Engineer: The target is a plasmid stabilization protein from Burkholderiaceae, with this sequence: MIVRLSDLAIAELEAIADYIARDNPRRVMTFVREIRDKCVSLAEMPFAFPLVPRFERHGVRHRVYGNYQIFYRIVGDPPTQIDVLHVLHGARDYAAVLF

The starting nanobody, numbered sequentially along its chain, is: QVQLVESGGGVVQTGDSLMLSCTVSGHTSSIKASGWFRQTPRKQREFVAAISSGGDFIIYGNSVKGRFTVSRDNAKNMVYLRMNSLKPEDTAVYFCAVSVKDILLFPKPEFVDYWGQGTQVTVSS

Folding the sequences together gives this model.
Amino acid sequence: MIVRLSDLAIAELEAIADYIARDNPRRVMTFVREIRDKCVSLAEMPFAFPLVPRFERHGVRHRVYGNYQIFYRIVGDPPTQIDVLHVLHGARDYAAVLF
Amino acid sequence: QVQLVESGGGVVQTGDSLMLSCTVSGHTSSIKASGWFRQTPRKQREFVAAISSGGDFIIYGNSVKGRFTVSRDNAKNMVYLRMNSLKPEDTAVYFCAVSVKDILLFPKPEFVDYWGQGTQVTVSS
């Protein structure tokens, strides 16, 4: 099973990493490793995390990790791919981004 | 001590497909990410696509989403870029690249550890 990040998720991660780097450049390296691990592990447990309220029919799920949320969709039946749609800071209004 | 050799570049028409290949040799055991960048004259290298060494994690640049596919063959130590629905704006020198760092850092050229020599792709209108 393959995990794929959207172009939006990549841009969001780059922005987060740039923010972290302003005060703690070494933290960037551990941050990206942690997020990659959480994304890759979705392939082992694709249904373990809840559907986003009001997006259930779109199949969008979210995983909370620290102050961040990883939004993803399962592709295929049986699953063959995980699409990571967004990685957002928990304080952001994700409804505005997802709609 | 990693050597990268690209092949498959050339001149094609708008709408055509093309596949680039990259042979990766030398001390490859520490490589965590492989992929492709491209560069037009007077511009910085633009991230195109990357794939993890395990083949289970893939990222694409914004300008090529849905049209390009990156893949690898670990038995042959090859990295591929299949380019479909080519446009004149895809004209560039394409570079194979590898990194010993996390694939999420790959889109930033400063985190690439080894570069190929590049292969020209020209898309006629």

Analyst: All the structures and outcomes here come from computational prediction, and none has been tested experimentally.

Engineer: The first step is L105H, in the binder's CDR3. What happens?

Analyst: It is a large predicted loss. L105 rests against M29 and V32, hydrophobic residues on a target helix, and with histidine there the complex has no reliable predicted arrangement. A polar ring is probably a poor substitute for leucine on this greasy patch, so the starting design stays.

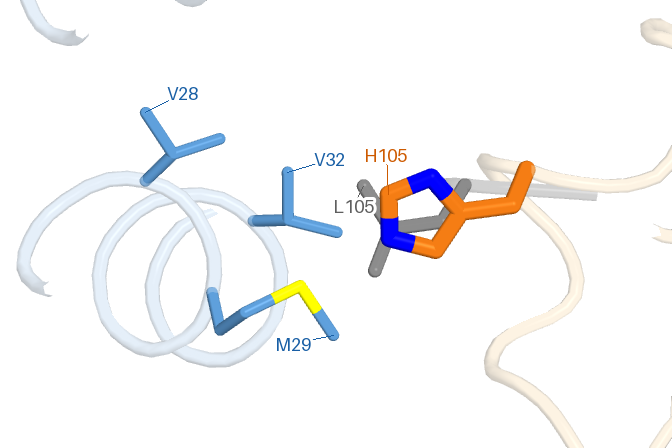
L105H beside target V28, M29 and V32, with the old side chain in gray, the new one in orange and the target's residues in blue. Here and below, any dashes link polar atoms that lie close in one sampled model; the text counts only contacts that most of the models share.

Engineer: What about I58V, in CDR2?

Analyst: That is predicted to be helpful, and it becomes the best design so far. Binder position 58 pairs with a target strand, making backbone hydrogen bonds to V3 and L5 while its side chain touches I2. Valine keeps all of this and also contacts R4. It shares isoleucine's preference for strands, and being a carbon smaller may let it settle more closely.

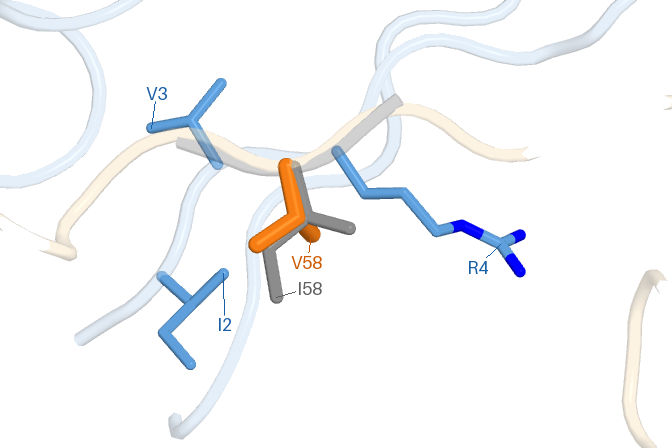
I58V with target I2, V3 and R4.

Engineer: With that valine in place, how does V58P do?

Analyst: It is expected to hurt badly, and no dependable pose emerges. Proline has no backbone NH to donate and fits poorly in a regular strand, so it likely breaks the pairing with target V3 and L5. Valine stays.

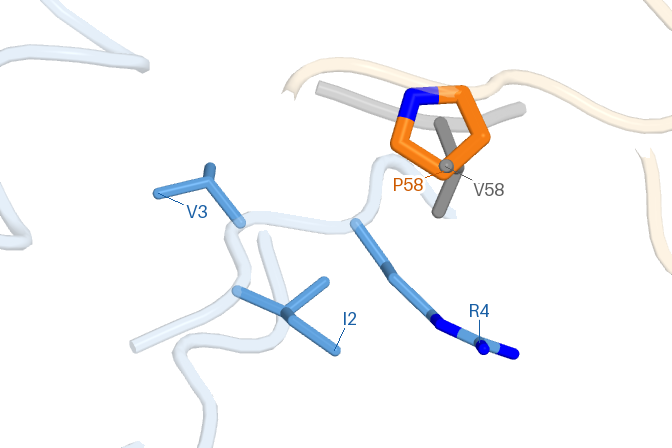
V58P with target I2, V3 and R4.

Engineer: And V58W?

Analyst: This too is a large predicted loss, with the binder's placement left uncertain. Tryptophan can still make backbone hydrogen bonds, so the likelier problem is bulk. Its double ring may not fit beside target I2 and R4 while the strands stay paired.

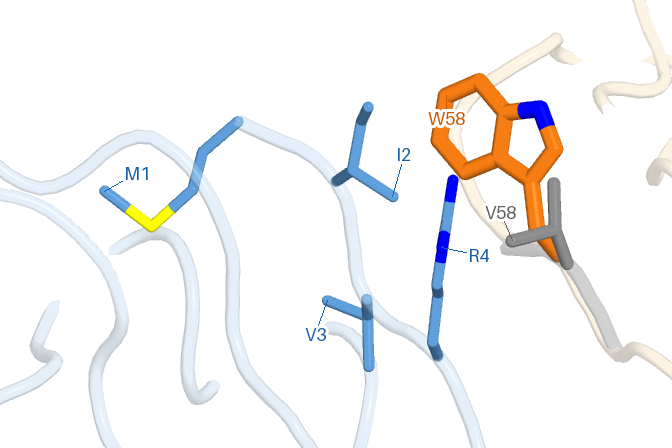
V58W with target M1, I2, V3 and R4.

Engineer: Over in CDR3, what does L104P do?

Analyst: It is predicted to be very harmful. The binder's L104 reaches in among target L13, V32, I35 and R36. Proline retains V32 and R36 but gives up L13 and I35, and the binder's D102 loses its contact with V32. The short ring seems unable to fill the hydrophobic space, and it may also bend the loop.

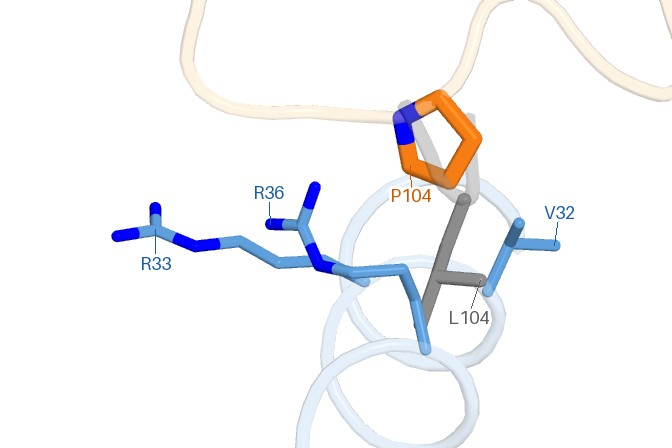
L104P with target V32, R33 and R36, the old binder laid onto the new pose.

Engineer: Next door, how does L105R fare?

Analyst: The prediction is a large loss, with no trustworthy pose to inspect. Arginine brings a long, charged side chain to where leucine covers target M29 and V32. As with histidine, the mismatch between a polar group and a nonpolar surface is a plausible cause.

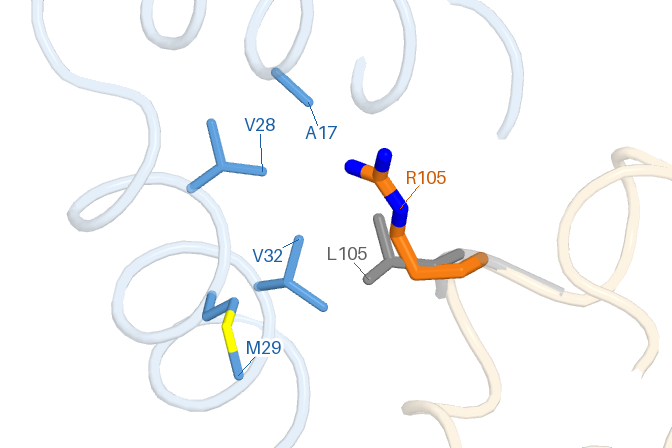
L105R with target A17, V28, M29 and V32.

Engineer: What about K108R, further along CDR3?

Analyst: It is a predicted gain and joins I58V in the best design so far. The binder's lysine lies against target E14 and forms a salt bridge with D18. Arginine preserves both interactions and adds a hydrogen bond to the backbone of E14. Its broad guanidinium group can donate hydrogen bonds in several directions, which may suit this acidic stretch of helix.

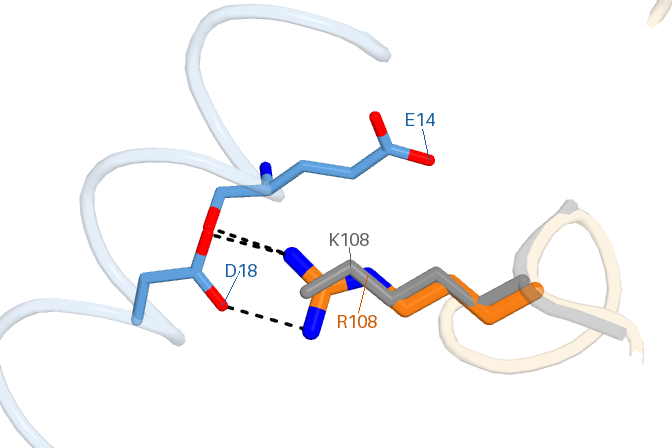
K108R with target E14 and D18.

Engineer: On that background, what does the reversion V58I do?

Analyst: It is expected to hurt, so valine remains. Isoleucine still touches target I2 and keeps the backbone bonds to V3 and L5, but the R4 contact disappears. That mirrors the earlier step, so the preference for valine holds with either lysine or arginine at binder position 108.

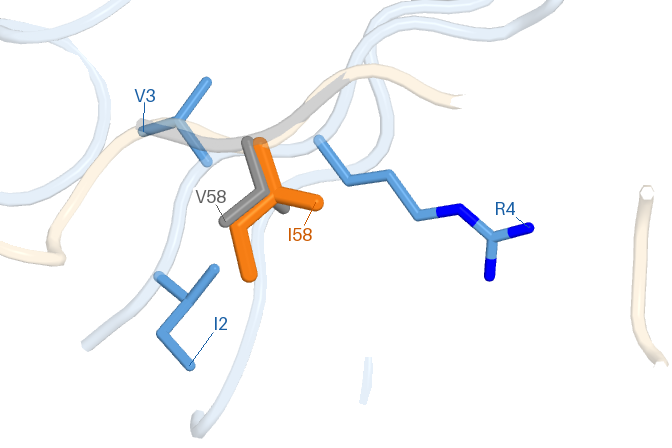
V58I with target I2, V3 and R4.

Engineer: How does L105F turn out?

Analyst: It is predicted to be strongly harmful. Phenylalanine keeps target M29 and V32 and even reaches V28. Elsewhere, though, the binder's L104 loses I35, and R108 loses its hydrogen bond to the E14 backbone. The larger ring may shift the surrounding loop. Taken with histidine and arginine, this suggests the site needs leucine's size and shape as well as its hydrophobicity.

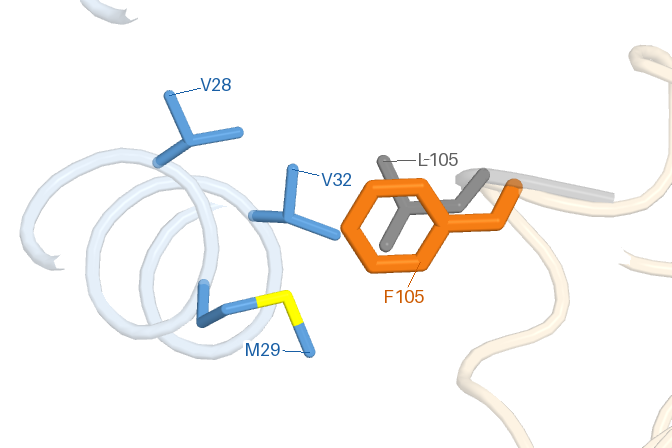
L105F with target V28, M29 and V32.

Engineer: Back in CDR2, what does F57I do?

Analyst: That mutation is expected to help, and the best design so far now carries F57I+I58V+K108R. The binder's phenylalanine touches target V3, L5, R36, C39 and V40, whereas isoleucine keeps only R36 and V40. The neighbors adjust too: binder I59 lets go of target L5, and binder L104 picks up L5 while losing L13. These contacts don't readily explain the gain, though isoleucine may favor the strand shape this part of CDR2 needs.

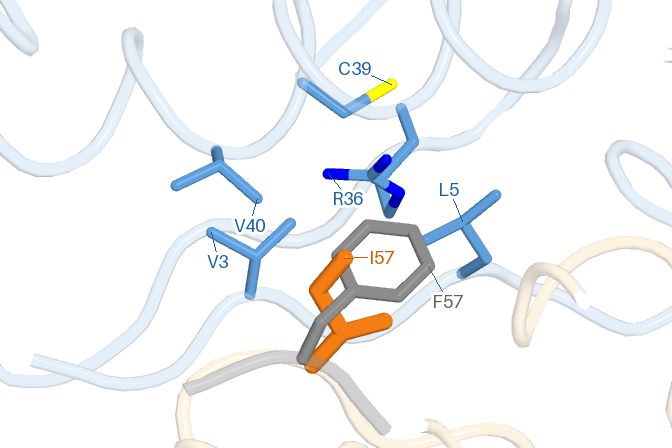
F57I with target V3, L5, R36, C39 and V40.

Engineer: What is the outlook for F111K, in CDR3?

Analyst: It is a predicted loss, so phenylalanine is kept. The binder's F111 lies against target M29, while lysine makes no lasting contact with the target. Aromatic rings pair well with methionine, and a flexible, charged side chain probably prefers the solvent.

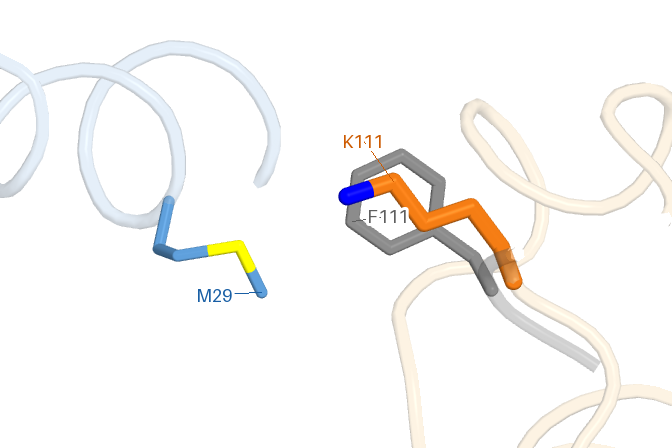
F111K with target M29.

Engineer: And L104F?

Analyst: It is expected to hurt a great deal. The binder's leucine now sits among target L5, V32, I35 and R36. Phenylalanine gains L13 and C39 but leaves V32. The ring may be too large or rigid to sit as leucine does, just as proline seems too short. Reaching additional residues doesn't necessarily mean a better fit.

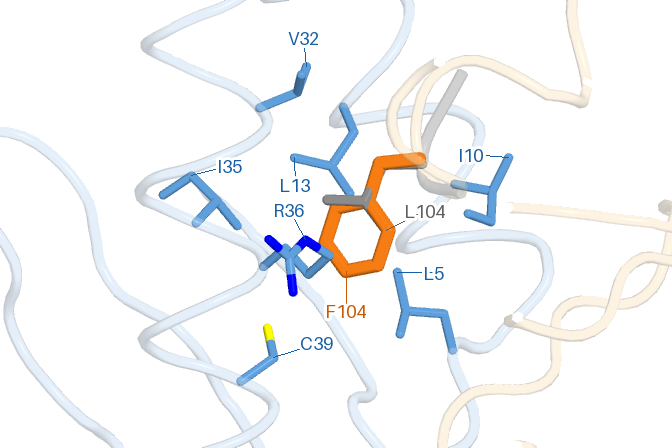
L104F with target L5, I10, L13, V32, I35, R36 and C39.

Engineer: How about D102Q, also in CDR3?

Analyst: A large loss is predicted. The binder's aspartate lies against target V32 and R36 and forms a salt bridge with R36. Neutral glutamine gives these up and touches M29 instead. Binder L105 then trades M29 for E14, and Y60, in the framework, loses target R4. Such widespread changes suggest that the salt bridge helps hold the whole binder in position.

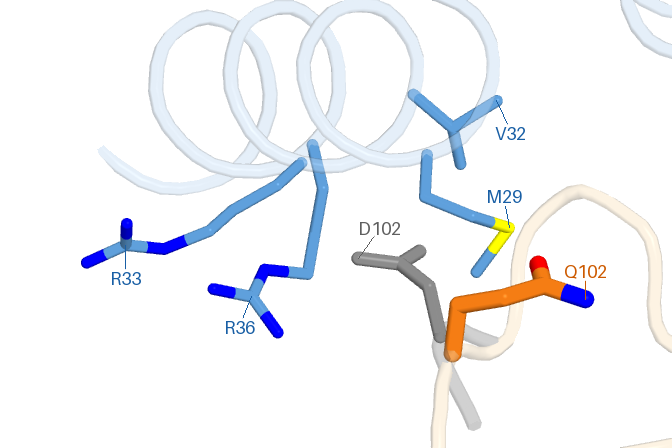
D102Q with target M29, V32, R33 and R36.

Engineer: What happens with its neighbor, I103Y?

Analyst: That is predicted to be very harmful, and it leaves no convincing pose. The binder's I103 only grazes target R36, so lost contacts hardly account for the result. Isoleucine may support the loop's shape between D102 and L104, or tyrosine may simply lack room.

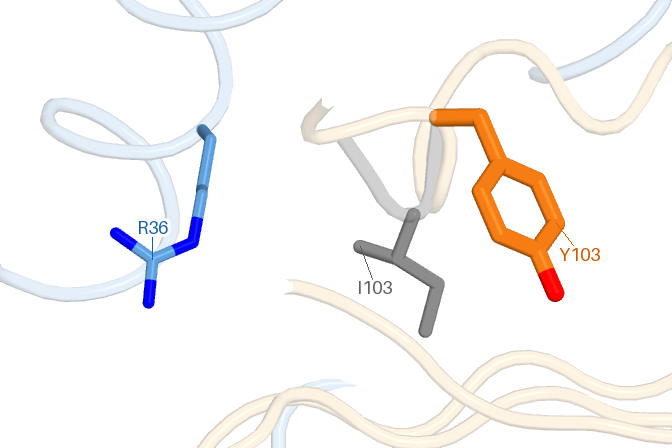
I103Y with target R36.

Engineer: What does P107L do in the same loop?

Analyst: It brings a large predicted loss. Proline and leucine both touch target I10, so the contacts offer no explanation. Proline restricts the backbone, and one possibility is that it holds CDR3 in a shape that presents the binder's L104, L105 and R108 to the target.

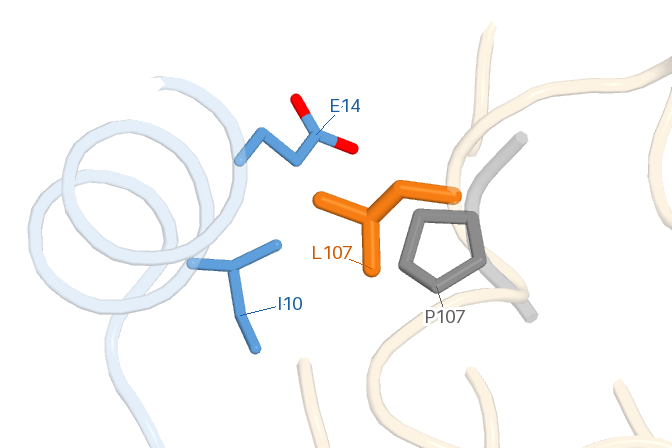
P107L with target I10 and E14.

Engineer: Returning to CDR2, how does V58D compare?

Analyst: It is predicted to be harmless but no real gain, so valine stays. Aspartate keeps the contacts with target I2 and R4 and the backbone bonds to V3 and L5, and it adds a salt bridge with R4. Binder I57 and I59 both gain target L5, while I57 loses R36. The new charge pair may be offset by aspartate's weaker preference for strands. This position appears to accept compact side chains of quite different chemistry.

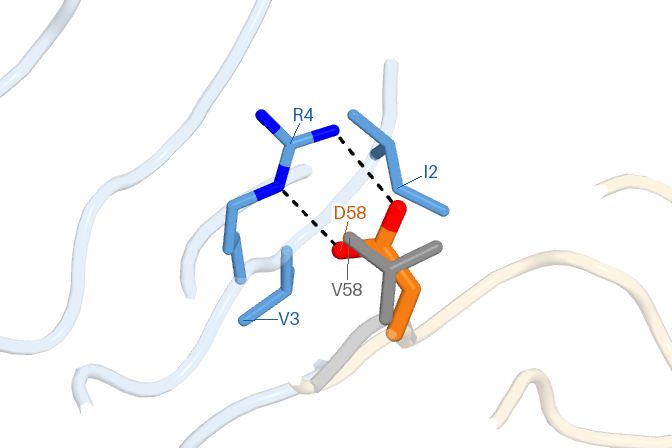
V58D with target I2, V3 and R4.

Engineer: What about R108G?

Analyst: It is expected to hurt severely, and the binder no longer has a well-defined placement. In the best design so far, R108 touches target E14 and forms a salt bridge with D18. Glycine can do neither and also makes the loop more flexible. Either effect could contribute, though the results for lysine and arginine fit a need for a long, positive side chain.

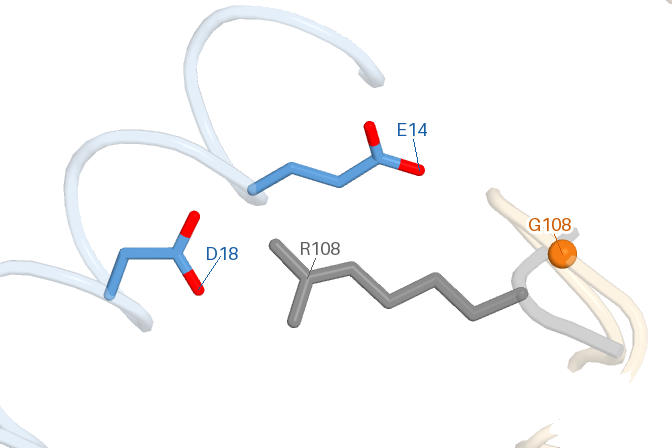
R108G with target E14 and D18, the variant laid onto the earlier design's pose.

Engineer: How does L105F do now that F57I is present?

Analyst: It is again a large predicted loss. Phenylalanine adds target V28 to M29 and V32, and this time the binder's R108 gains a salt bridge with E14. But binder L104 loses I35, as it did before. The repetition suggests that a ring at 105 disturbs the neighboring leucine's fit, so L105 is kept.

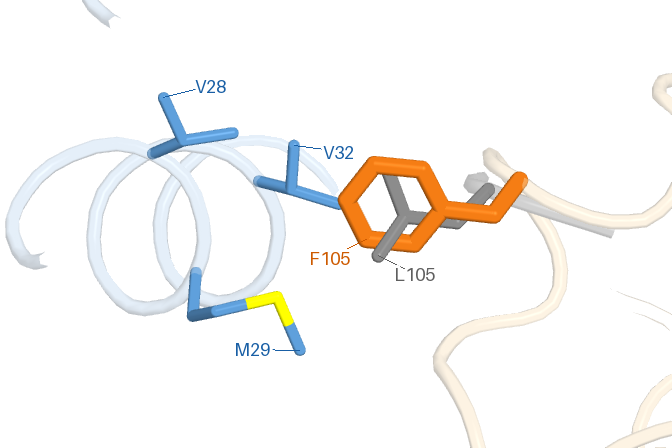
L105F with target V28, M29 and V32.

Engineer: Which design comes out best overall?

Analyst: The one carrying F57I+I58V+K108R. It is a large predicted gain over the start, and its interface is modelled with confidence. Its sequence is: QVQLVESGGGVVQTGDSLMLSCTVSGHTSSIKASGWFRQTPRKQREFVAAISSGGDIVIYGNSVKGRFTVSRDNAKNMVYLRMNSLKPEDTAVYFCAVSVKDILLFPRPEFVDYWGQGTQVTVSS

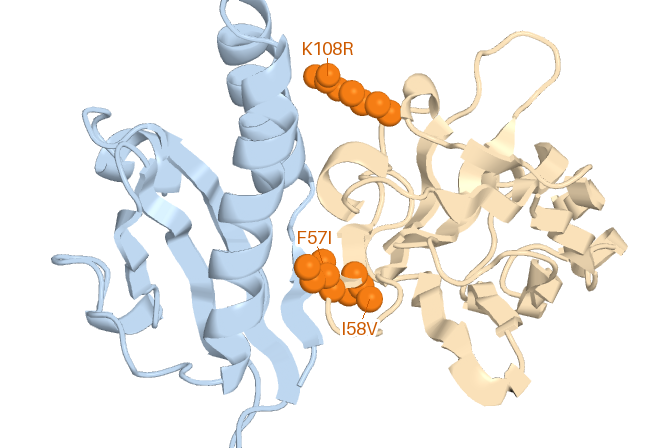
The final complex, with the target in pale blue, the binder in pale orange and the side chains changed by F57I+I58V+K108R as orange spheres.

Engineer: So what does this target want from a binder?

Analyst: The predictions favor a CDR2 that pairs with the target's strand, through backbone hydrogen bonds from binder D56 to V3 and from V58 to V3 and L5. Position 58 does best with a compact residue that contacts target R4, either valine or aspartate. Isoleucine does less well there, and proline and tryptophan are to be avoided. At 57, isoleucine is preferred to phenylalanine and rests on target R36 and V40. Binder I59, Y60 and N62 extend the interface to target I10, R4 and D7, though no step tests them.

In CDR3, the predictions favor leucine at both 104 and 105, covering the target's hydrophobic surface around L5, M29, V32 and I35, with phenylalanine at 111 against M29. Complementary charges flank the leucines: aspartate at 102 for target R36, and arginine at 108, ahead of lysine, for target D18. Binder I103 and P107 are best retained, possibly for the loop's shape. The mutations to avoid are those that remove either charge, put polar side chains on the hydrophobic patch, or replace either leucine with a ring, even one that reaches more of the target.